The target is a tetracycline repressor TetR C-terminal domain-containing protein from Pseudonocardiaceae.

Target sequence: MKPGSDPVSPELREGIALLAAYLLSSGRRLLEETPGYALYRLLEGARRALELLETAGEATPDLVAVRSQLDGVVFGPPADRDFATLLDNLCAGLVTALTQPDTAAEPAP

Starting nanobody, numbered sequentially like the target: QVQLVESGGGLVQAGGSLRLSCAASGFTFPPFKMAWYRQAPGKEREWVAAILEFGGDTKYADSVKGRFTISRDNAKNTVYLQMNSLKPEDTAVYYCYVLSDSDYWGQGTQVTVSA

The predicted pose of the binder on its target:
């Protein structure tokens, strides 16, 4: 959403508040869970944030691709993964998506 | 102690239905993810469906969409797989999977679908 444009919709405002509640409750549970489980809660938090952009009509195709990757990690089969490499790739994908000219994705108003 | 107890497998004719259950015990909190996998003879284990802590967060393999429904009861820490319109290619050992403080696998329950 462009700065100084339309006000945030009630649906997006609620979605952001629910994401905050998810992150706070996840933090509370992580006081009692192992560090490995913490990773999956953070991945799910990121997935939910990108889903909110999609619901708001603000997600570029590159952002949808990152969300789709997160779906596979969170819901999909367990894998013997190098999580450091996975996280580096996800972060790089986000940086690339956020630094692309907005004309390439064109529905940004 | 973590225990996964699977039930509901068996022999059924094509077009029929089965409901699998997996009761998970030994967890302080509801598990983050519960899922079903299956393995047919001579094939690799394949993912079937997964459900996160909240019952609306579900995903399915393309081969079972529209026919299978995963659900969970957090009060019982139990995951279910309702299998409708069963086909012979659904014949497999079905495994319960739980992700919480670690990953846990059930011992499997046989589902056999006759033509």
């Amino acid at each position: 959403m462009k700065p100084g444009s339309d006000p945030v919709s009630p649906e997006l405002r609620e979605g952001i508040a629910l994401l905050a509640a998810y992150l706070l409750s996840s933090g509370r549970r992580l006081l009692e869970e192992t560090p490995g489980y913490a990773l999956y809660r953070l991945l799910e938090g990121a997935r939910r944030a990108l889903e909110l952009l999609e619901t708001a009509g603000e997600a570029t195709p590159d952002l949808v691709a990152v969300r789709s990757q997160l779906d596979g990690v969170v819901f999909g089969p367990p894998a013997d993964r190098d999580f450091a490499t996975l996280l580096d790739n996800l972060c790089a994908g986000l940086v690339t998506a956020l630094t692309q000219p907005d004309t390439a994705a064109e529905p940004a108003p | 102690q973590v225990q996964l107890v699977e039930s509901g497998g068996g022999l059924v004719q094509a077009g029929g239905s089965l409901r699998l259950s997996c009761a998970a015990s030994g967890f302080t909190f509801p598990p983050f993810k519960m899922a079903w996998y299956r393995q047919a003879p001579g094939k690799e284990r394949e993912w079937v469906a997964a459900i996160l802590e909240f019952g609306g967060d579900t995903k399915y393999a393309d081969s079972v969409k529209g026919r299978f429904t995963i659900s969970r009861d957090n009060a019982k820490n139990t995951v279910y797989l309702q299998m409708n319109s069963l086909k012979p290619e659904d014949t497999a050992v079905y495994y319960c999977y739980v992700l919480s403080d670690s990953d846990y696998w059930g011992q499997g329950t046989q589902v056999t679908v006759s033509a």

Every structure and outcome here is a model's prediction, not a laboratory measurement.

## Design 1

Problem: What follows from changing the nanobody's Ala50 to Leu, in CDR2?

Solution: By the model, binding becomes much less likely. Ala50 rests against the target's Phe75, and the variant cannot be placed reliably, suggesting too little room for leucine.

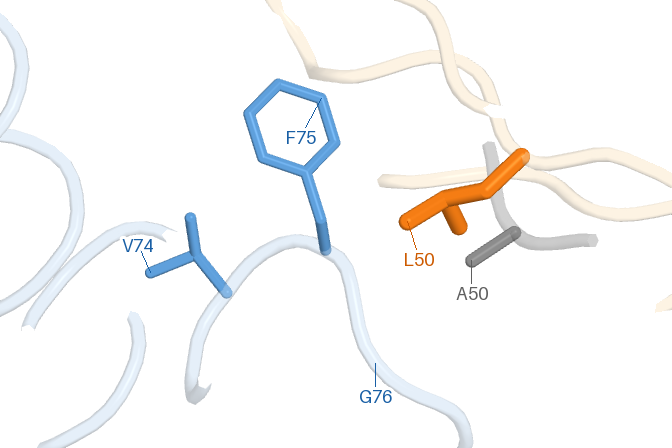
Ala50 to Leu near Val74, Phe75 and Gly76, with the old side chain gray, the new orange and target residues blue. Each close-up shows one of several predicted models, with close polar atoms joined by dashes; the text goes by what most predictions agree on, which may be fewer bonds.

## Design 2

Problem: How does the nanobody fare with Phe32 to Leu in CDR1 and Tyr97 to Val in CDR3?

Solution: It is predicted less likely to bind. Phe32 lies against target Tyr40, Glu44 and Val74, and Tyr97 against target Pro78. Smaller side chains may cover these surfaces poorly, but the pose is uncertain and neither substitution is isolated.

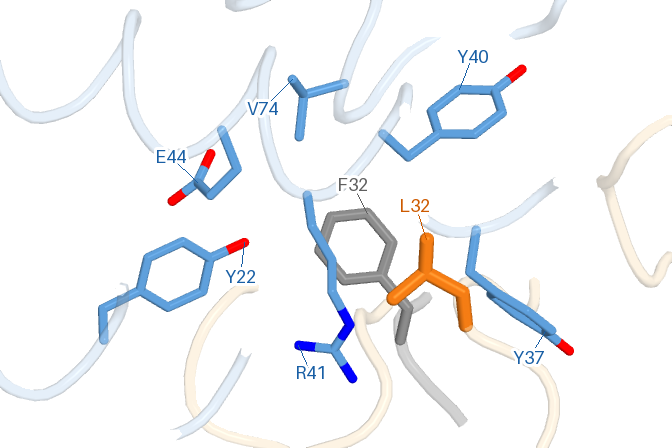
Phe32 to Leu, with target residues including Tyr40, Glu44 and Val74.

## Design 3

Problem: What does Ser100 to Glu do in CDR3?

Solution: The model rates binding less likely. Both residues only graze the target's Tyr37, so contacts leave the decline unexplained.

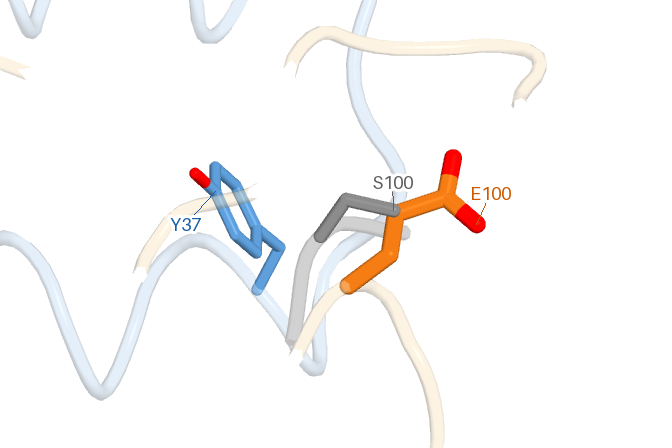
Ser100 to Glu beside target Tyr37.

## Design 4

Problem: What about Glu53 to Tyr in CDR2, with Ser100 to Asp and Asp101 to Gly?

Solution: Binding is less likely, by the model, and no dependable pose emerges. Glu53 forms salt bridges with target Arg29 and Arg41, which neutral tyrosine cannot reproduce. Asp101's backbone hydrogen bond to target Thr34 may also suffer from glycine's flexibility.

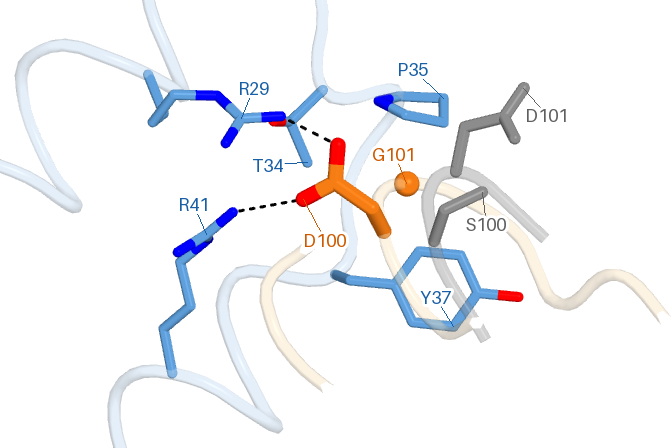
Ser100 to Asp and Asp101 to Gly, with target residues including Thr34 and Tyr37.

## Design 5

Problem: How do Phe32 to Leu, Lys33 to Tyr and Leu99 to Met work together?

Solution: The design is predicted much less likely to bind. Lys33 hydrogen-bonds to the target backbone at Val74 and Gly76, while Phe32 and Leu99 touch target Tyr40. Losing lysine's amine may matter, though the combined changes and doubtful pose obscure the cause.

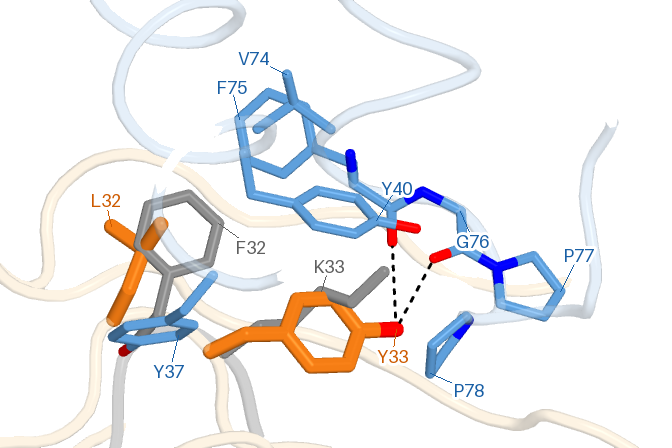
Phe32 to Leu and Lys33 to Tyr near target Tyr40, Val74 and Gly76.

## Design 6

Problem: What happens with Leu52 to Asn in CDR2?

Solution: The modelled chance of binding falls sharply. Leu52 nestles against target Glu44, Val74 and Phe75. Polar asparagine probably suits this largely hydrophobic patch poorly, and the variant has no trustworthy pose.

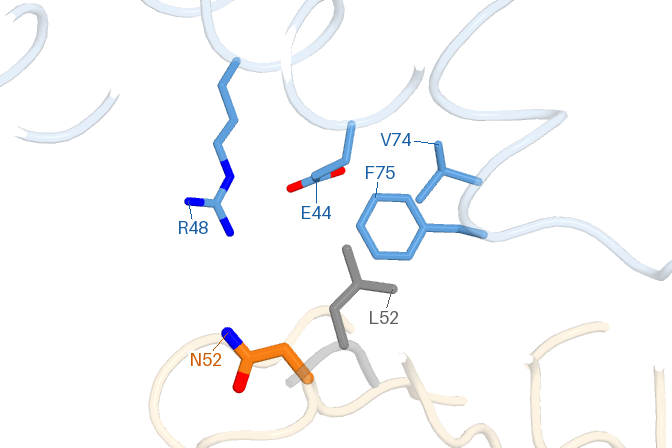
Leu52 to Asn among target Glu44, Arg48, Val74 and Phe75.

## Design 7

Problem: What is the effect of Lys33 to Leu with Lys59 to Ile in CDR2?

Solution: The model finds binding much less likely and cannot settle on a pose. Hydrocarbon side chains can supply neither Lys33's hydrogen bonds nor Lys59's salt bridge to target Asp71. Either loss could be responsible.

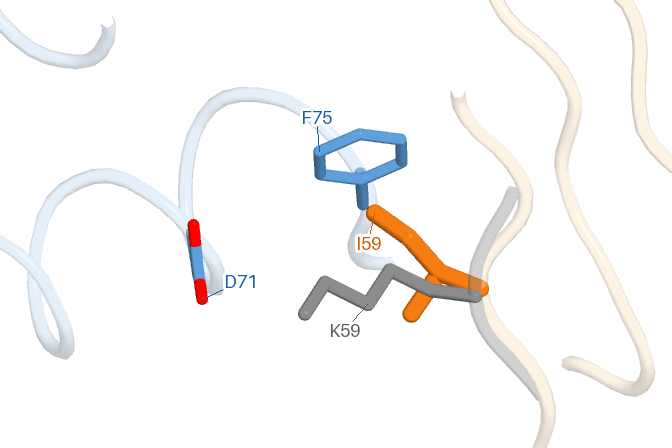
Lys59 to Ile, laid onto the earlier pose, near target Asp71 and Phe75.

## Design 8

Problem: How do Leu52 to Arg, Phe54 to Arg and Asp101 to Gly compare with the current lead?

Solution: Predicted binding is far less likely, with no reliable placement, so the starting design still leads. Leu52's packing and Phe54's contact with target Tyr22 are handed to charged residues, which the target's nearby arginines may repel.

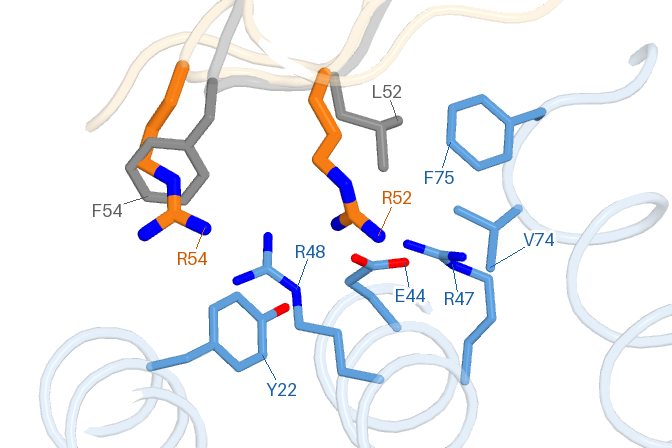
Leu52 to Arg and Phe54 to Arg, laid onto the earlier pose, near target Tyr22, Arg47, Arg48 and Phe75.

## Design 9

Problem: What comes of Phe29 to Ser in CDR1 with Lys59 to Arg?

Solution: This design is more likely to bind, by the model, and becomes the current lead. Arg59 retains the bridge to target Asp71 and contact with Phe75, although its like-charged neighbor is now Arg47 rather than Arg67. Ser29 gives up packing against target Arg29 and Glu32, and the nanobody's Asp101 loses its hydrogen bond. These contacts do not readily explain the gain.

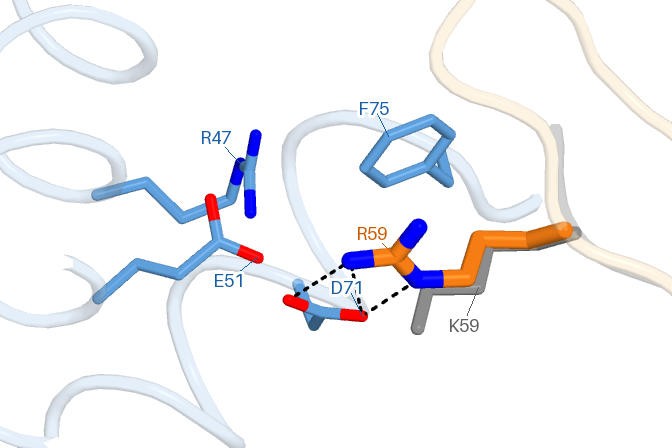
Lys59 to Arg among target Arg47, Glu51, Asp71 and Phe75.

## Design 10

Problem: With Ser29 and Arg59 in place, what does Gly55 to Val do in CDR2?

Solution: The model judges binding more likely, and Val55 joins the current lead. Glycine has no steady contact and valine merely brushes target Arg48, but neighboring Phe54 gains packing against target Ala21 and Arg48. Valine may help by shaping the loop.

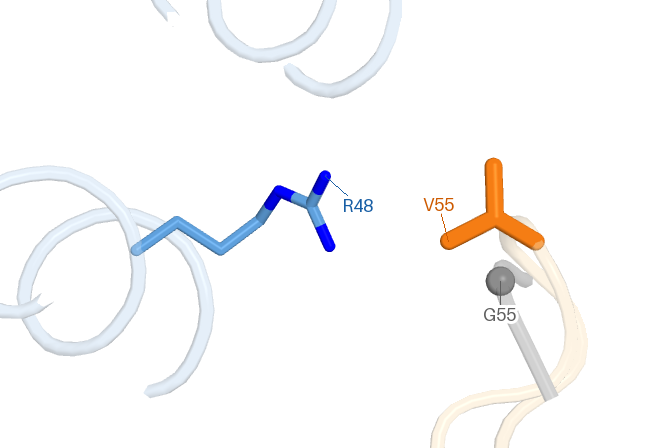
Gly55 to Val beside target Arg48.

## Design 11

Problem: How does Glu53 to Trp fare alone?

Solution: It makes binding much less likely in the model. The salt bridges to target Arg29 and Arg41 vanish, Trp53 finds no lasting partner, and Phe54 loses its new contacts. Added hydrogen bonds from the nanobody's Pro30 and Lys33 apparently cannot compensate.

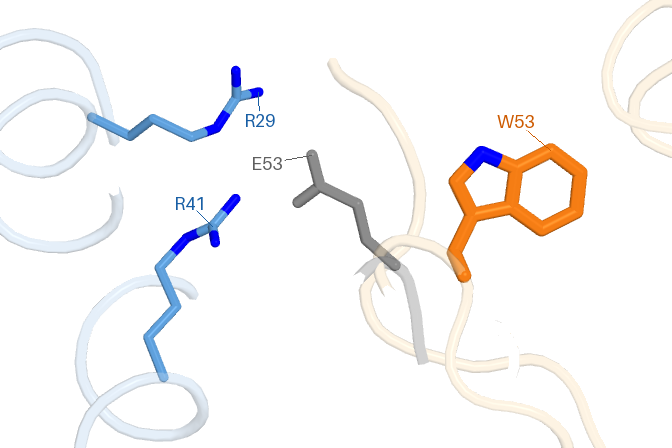
Glu53 to Trp near target Arg29 and Arg41.

## Design 12

Problem: What if Glu53 to Trp accompanies Pro30 to Asp in CDR1 and Ser102 to Gly in CDR3?

Solution: Against the current lead, predicted binding is less likely. Asp30 replaces proline's packing against target Arg29 with a backbone hydrogen bond, and position 102 still just skims target Tyr37. Trp53 again offers nothing steady in place of the salt bridges.

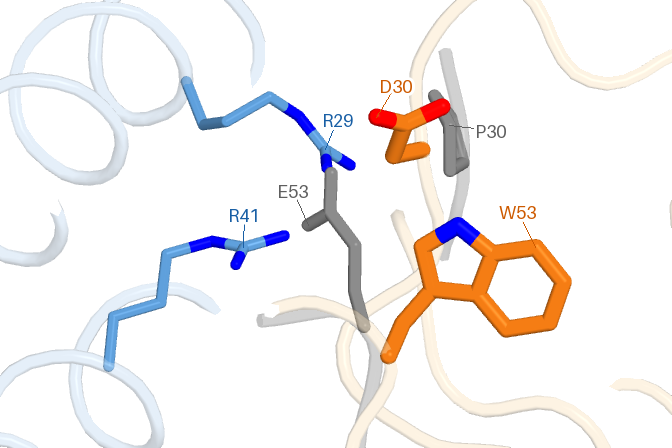
Pro30 to Asp and Glu53 to Trp near target Arg29 and Arg41.

## Design 13

Problem: What results from Thr28 to Phe in CDR1 with Arg59 to Phe?

Solution: The model considers binding far less likely and leaves the pose unresolved. Thr28 hardly meets target Glu32, whereas the current lead's Arg59 bridges to target Glu51 and Asp71. Removing that charge is the more plausible cause.

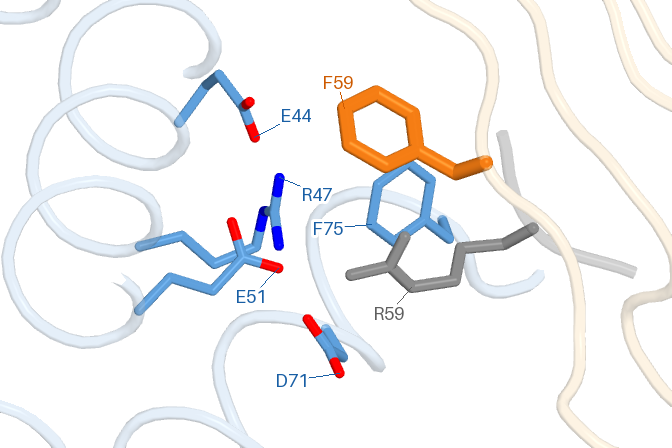
Arg59 to Phe, with target residues including Glu51, Asp71 and Phe75.

## Design 14

Problem: How does Glu53 to Tyr perform with Ser100 to Gly?

Solution: The pair is less likely to bind, by the model. Tyr53 forfeits the salt bridges without a steady replacement, while Gly100, like serine, grazes target Tyr37. The nanobody's Pro30 gains a backbone hydrogen bond to target Arg41, but Phe54 slips off target Arg48.

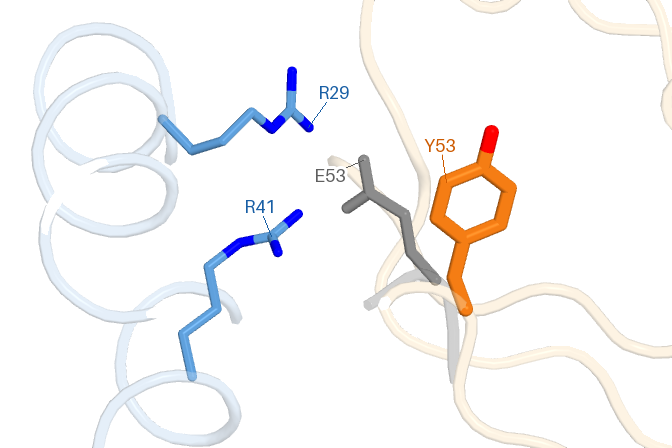
Glu53 to Tyr near target Arg29 and Arg41.

## Design 15

Problem: What about Glu53 to Trp with only Ser102 to Gly?

Solution: Binding is predicted to be less likely than for the current lead. Neither new residue holds a target contact, and Phe54 leaves target Ala21 and Arg48. The decline is milder than with Trp53 alone, for reasons the contacts do not reveal.

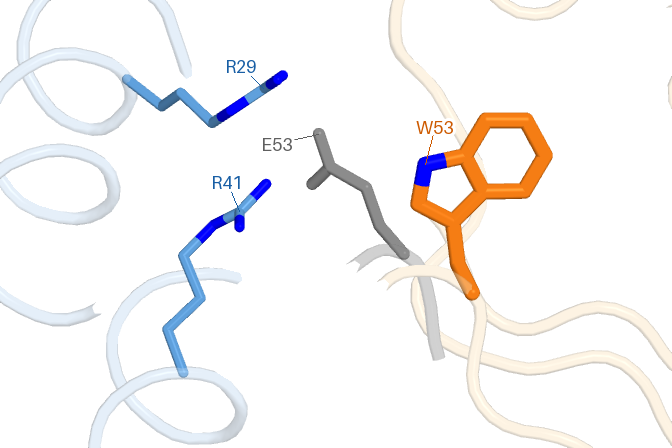
Glu53 to Trp, with target Arg29 and Arg41 shown.

## Design 16

Problem: What follows when Glu53 to Trp comes with Met34 to Lys in CDR1 and Asp101 to Gln?

Solution: By the model, this design is much more likely to bind, and it becomes the current lead. Trp53 now lies against target Tyr22, Ser25, Arg29 and Arg41. Where Asp101 only brushed the target's Thr34 and Tyr37, the longer, neutral Gln101 hydrogen-bonds to Thr34 and the backbone of Glu32 and Thr34, and packs against Glu33 and Tyr37.

Position 34 makes no steady contact before or after. Since Trp53 alone fares poorly, Gln101, Lys34 or both probably help it settle, but their contributions cannot be separated.

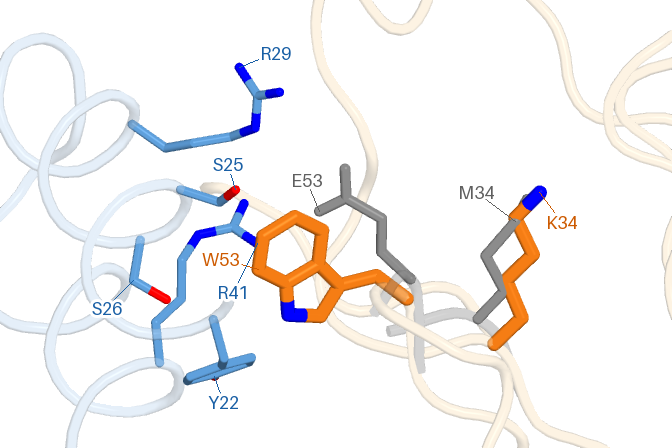
Glu53 to Trp and Met34 to Lys, with target Tyr22, Ser25, Ser26, Arg29 and Arg41.

## Design 17

Problem: What do Pro30 to Asn, Phe54 to Tyr and Arg59 to Gly do to this lead?

Solution: They make binding much less likely, according to the model. Gly59 loses the bridges to target Glu51 and Asp71 and scarcely reaches Phe75. Asn30 loses proline's contacts with target Arg29 and Arg41, keeping only glancing touches. Tyr54 retains target Tyr22 but not Ala21, and Trp53 loses part of its packing. Any of these could contribute.

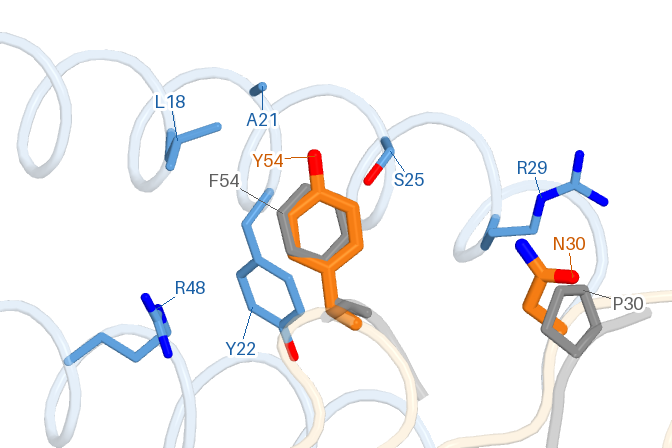
Phe54 to Tyr and Pro30 to Asn, with target residues including Ala21, Tyr22 and Arg29.

## What the target favors

Design 16 is the best overall, with a confidently modelled interface and a much greater predicted likelihood of binding than the start. It carries Phe29 to Ser, Met34 to Lys, Glu53 to Trp, Gly55 to Val, Lys59 to Arg and Asp101 to Gln.

Final sequence: QVQLVESGGGLVQAGGSLRLSCAASGFTSPPFKKAWYRQAPGKEREWVAAILWFVGDTRYADSVKGRFTISRDNAKNTVYLQMNSLKPEDTAVYYCYVLSQSDYWGQGTQVTVSA

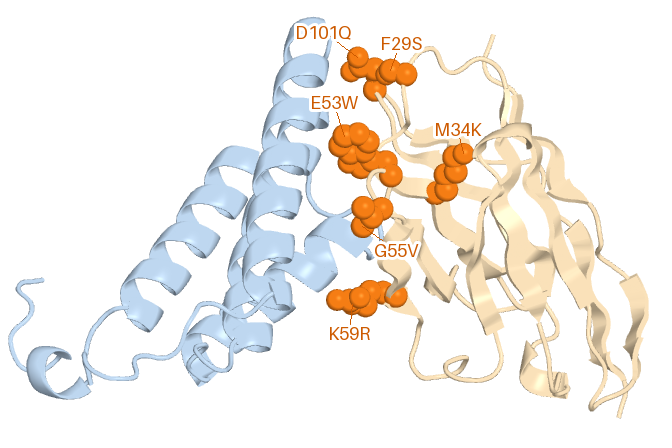
The final complex, with the target pale blue, the nanobody pale orange and substituted side chains as orange spheres.

The predictions favor a snug, hydrophobic fit around the target's Val74 and Phe75, with small Ala50 and nonpolar Leu52 on the nanobody. Framework Trp47 and Tyr37, with Tyr97, cover the adjoining target prolines. They also favor valine at 55 and, on evidence from combined substitutions, phenylalanine at 32 and 54, Lys33 for the target's backbone, a positive residue at 59 for Glu51 and Asp71, and hydrogen-bonding Gln101 for the Glu32 to Thr34 stretch.

Position 53 depends on context: the model prefers glutamate facing the target's arginines, except when tryptophan comes with Lys34 and Gln101. It disfavors leucine at 50, polar residues at 52, acids at 100 and combinations that strip the charge from 33 or 59.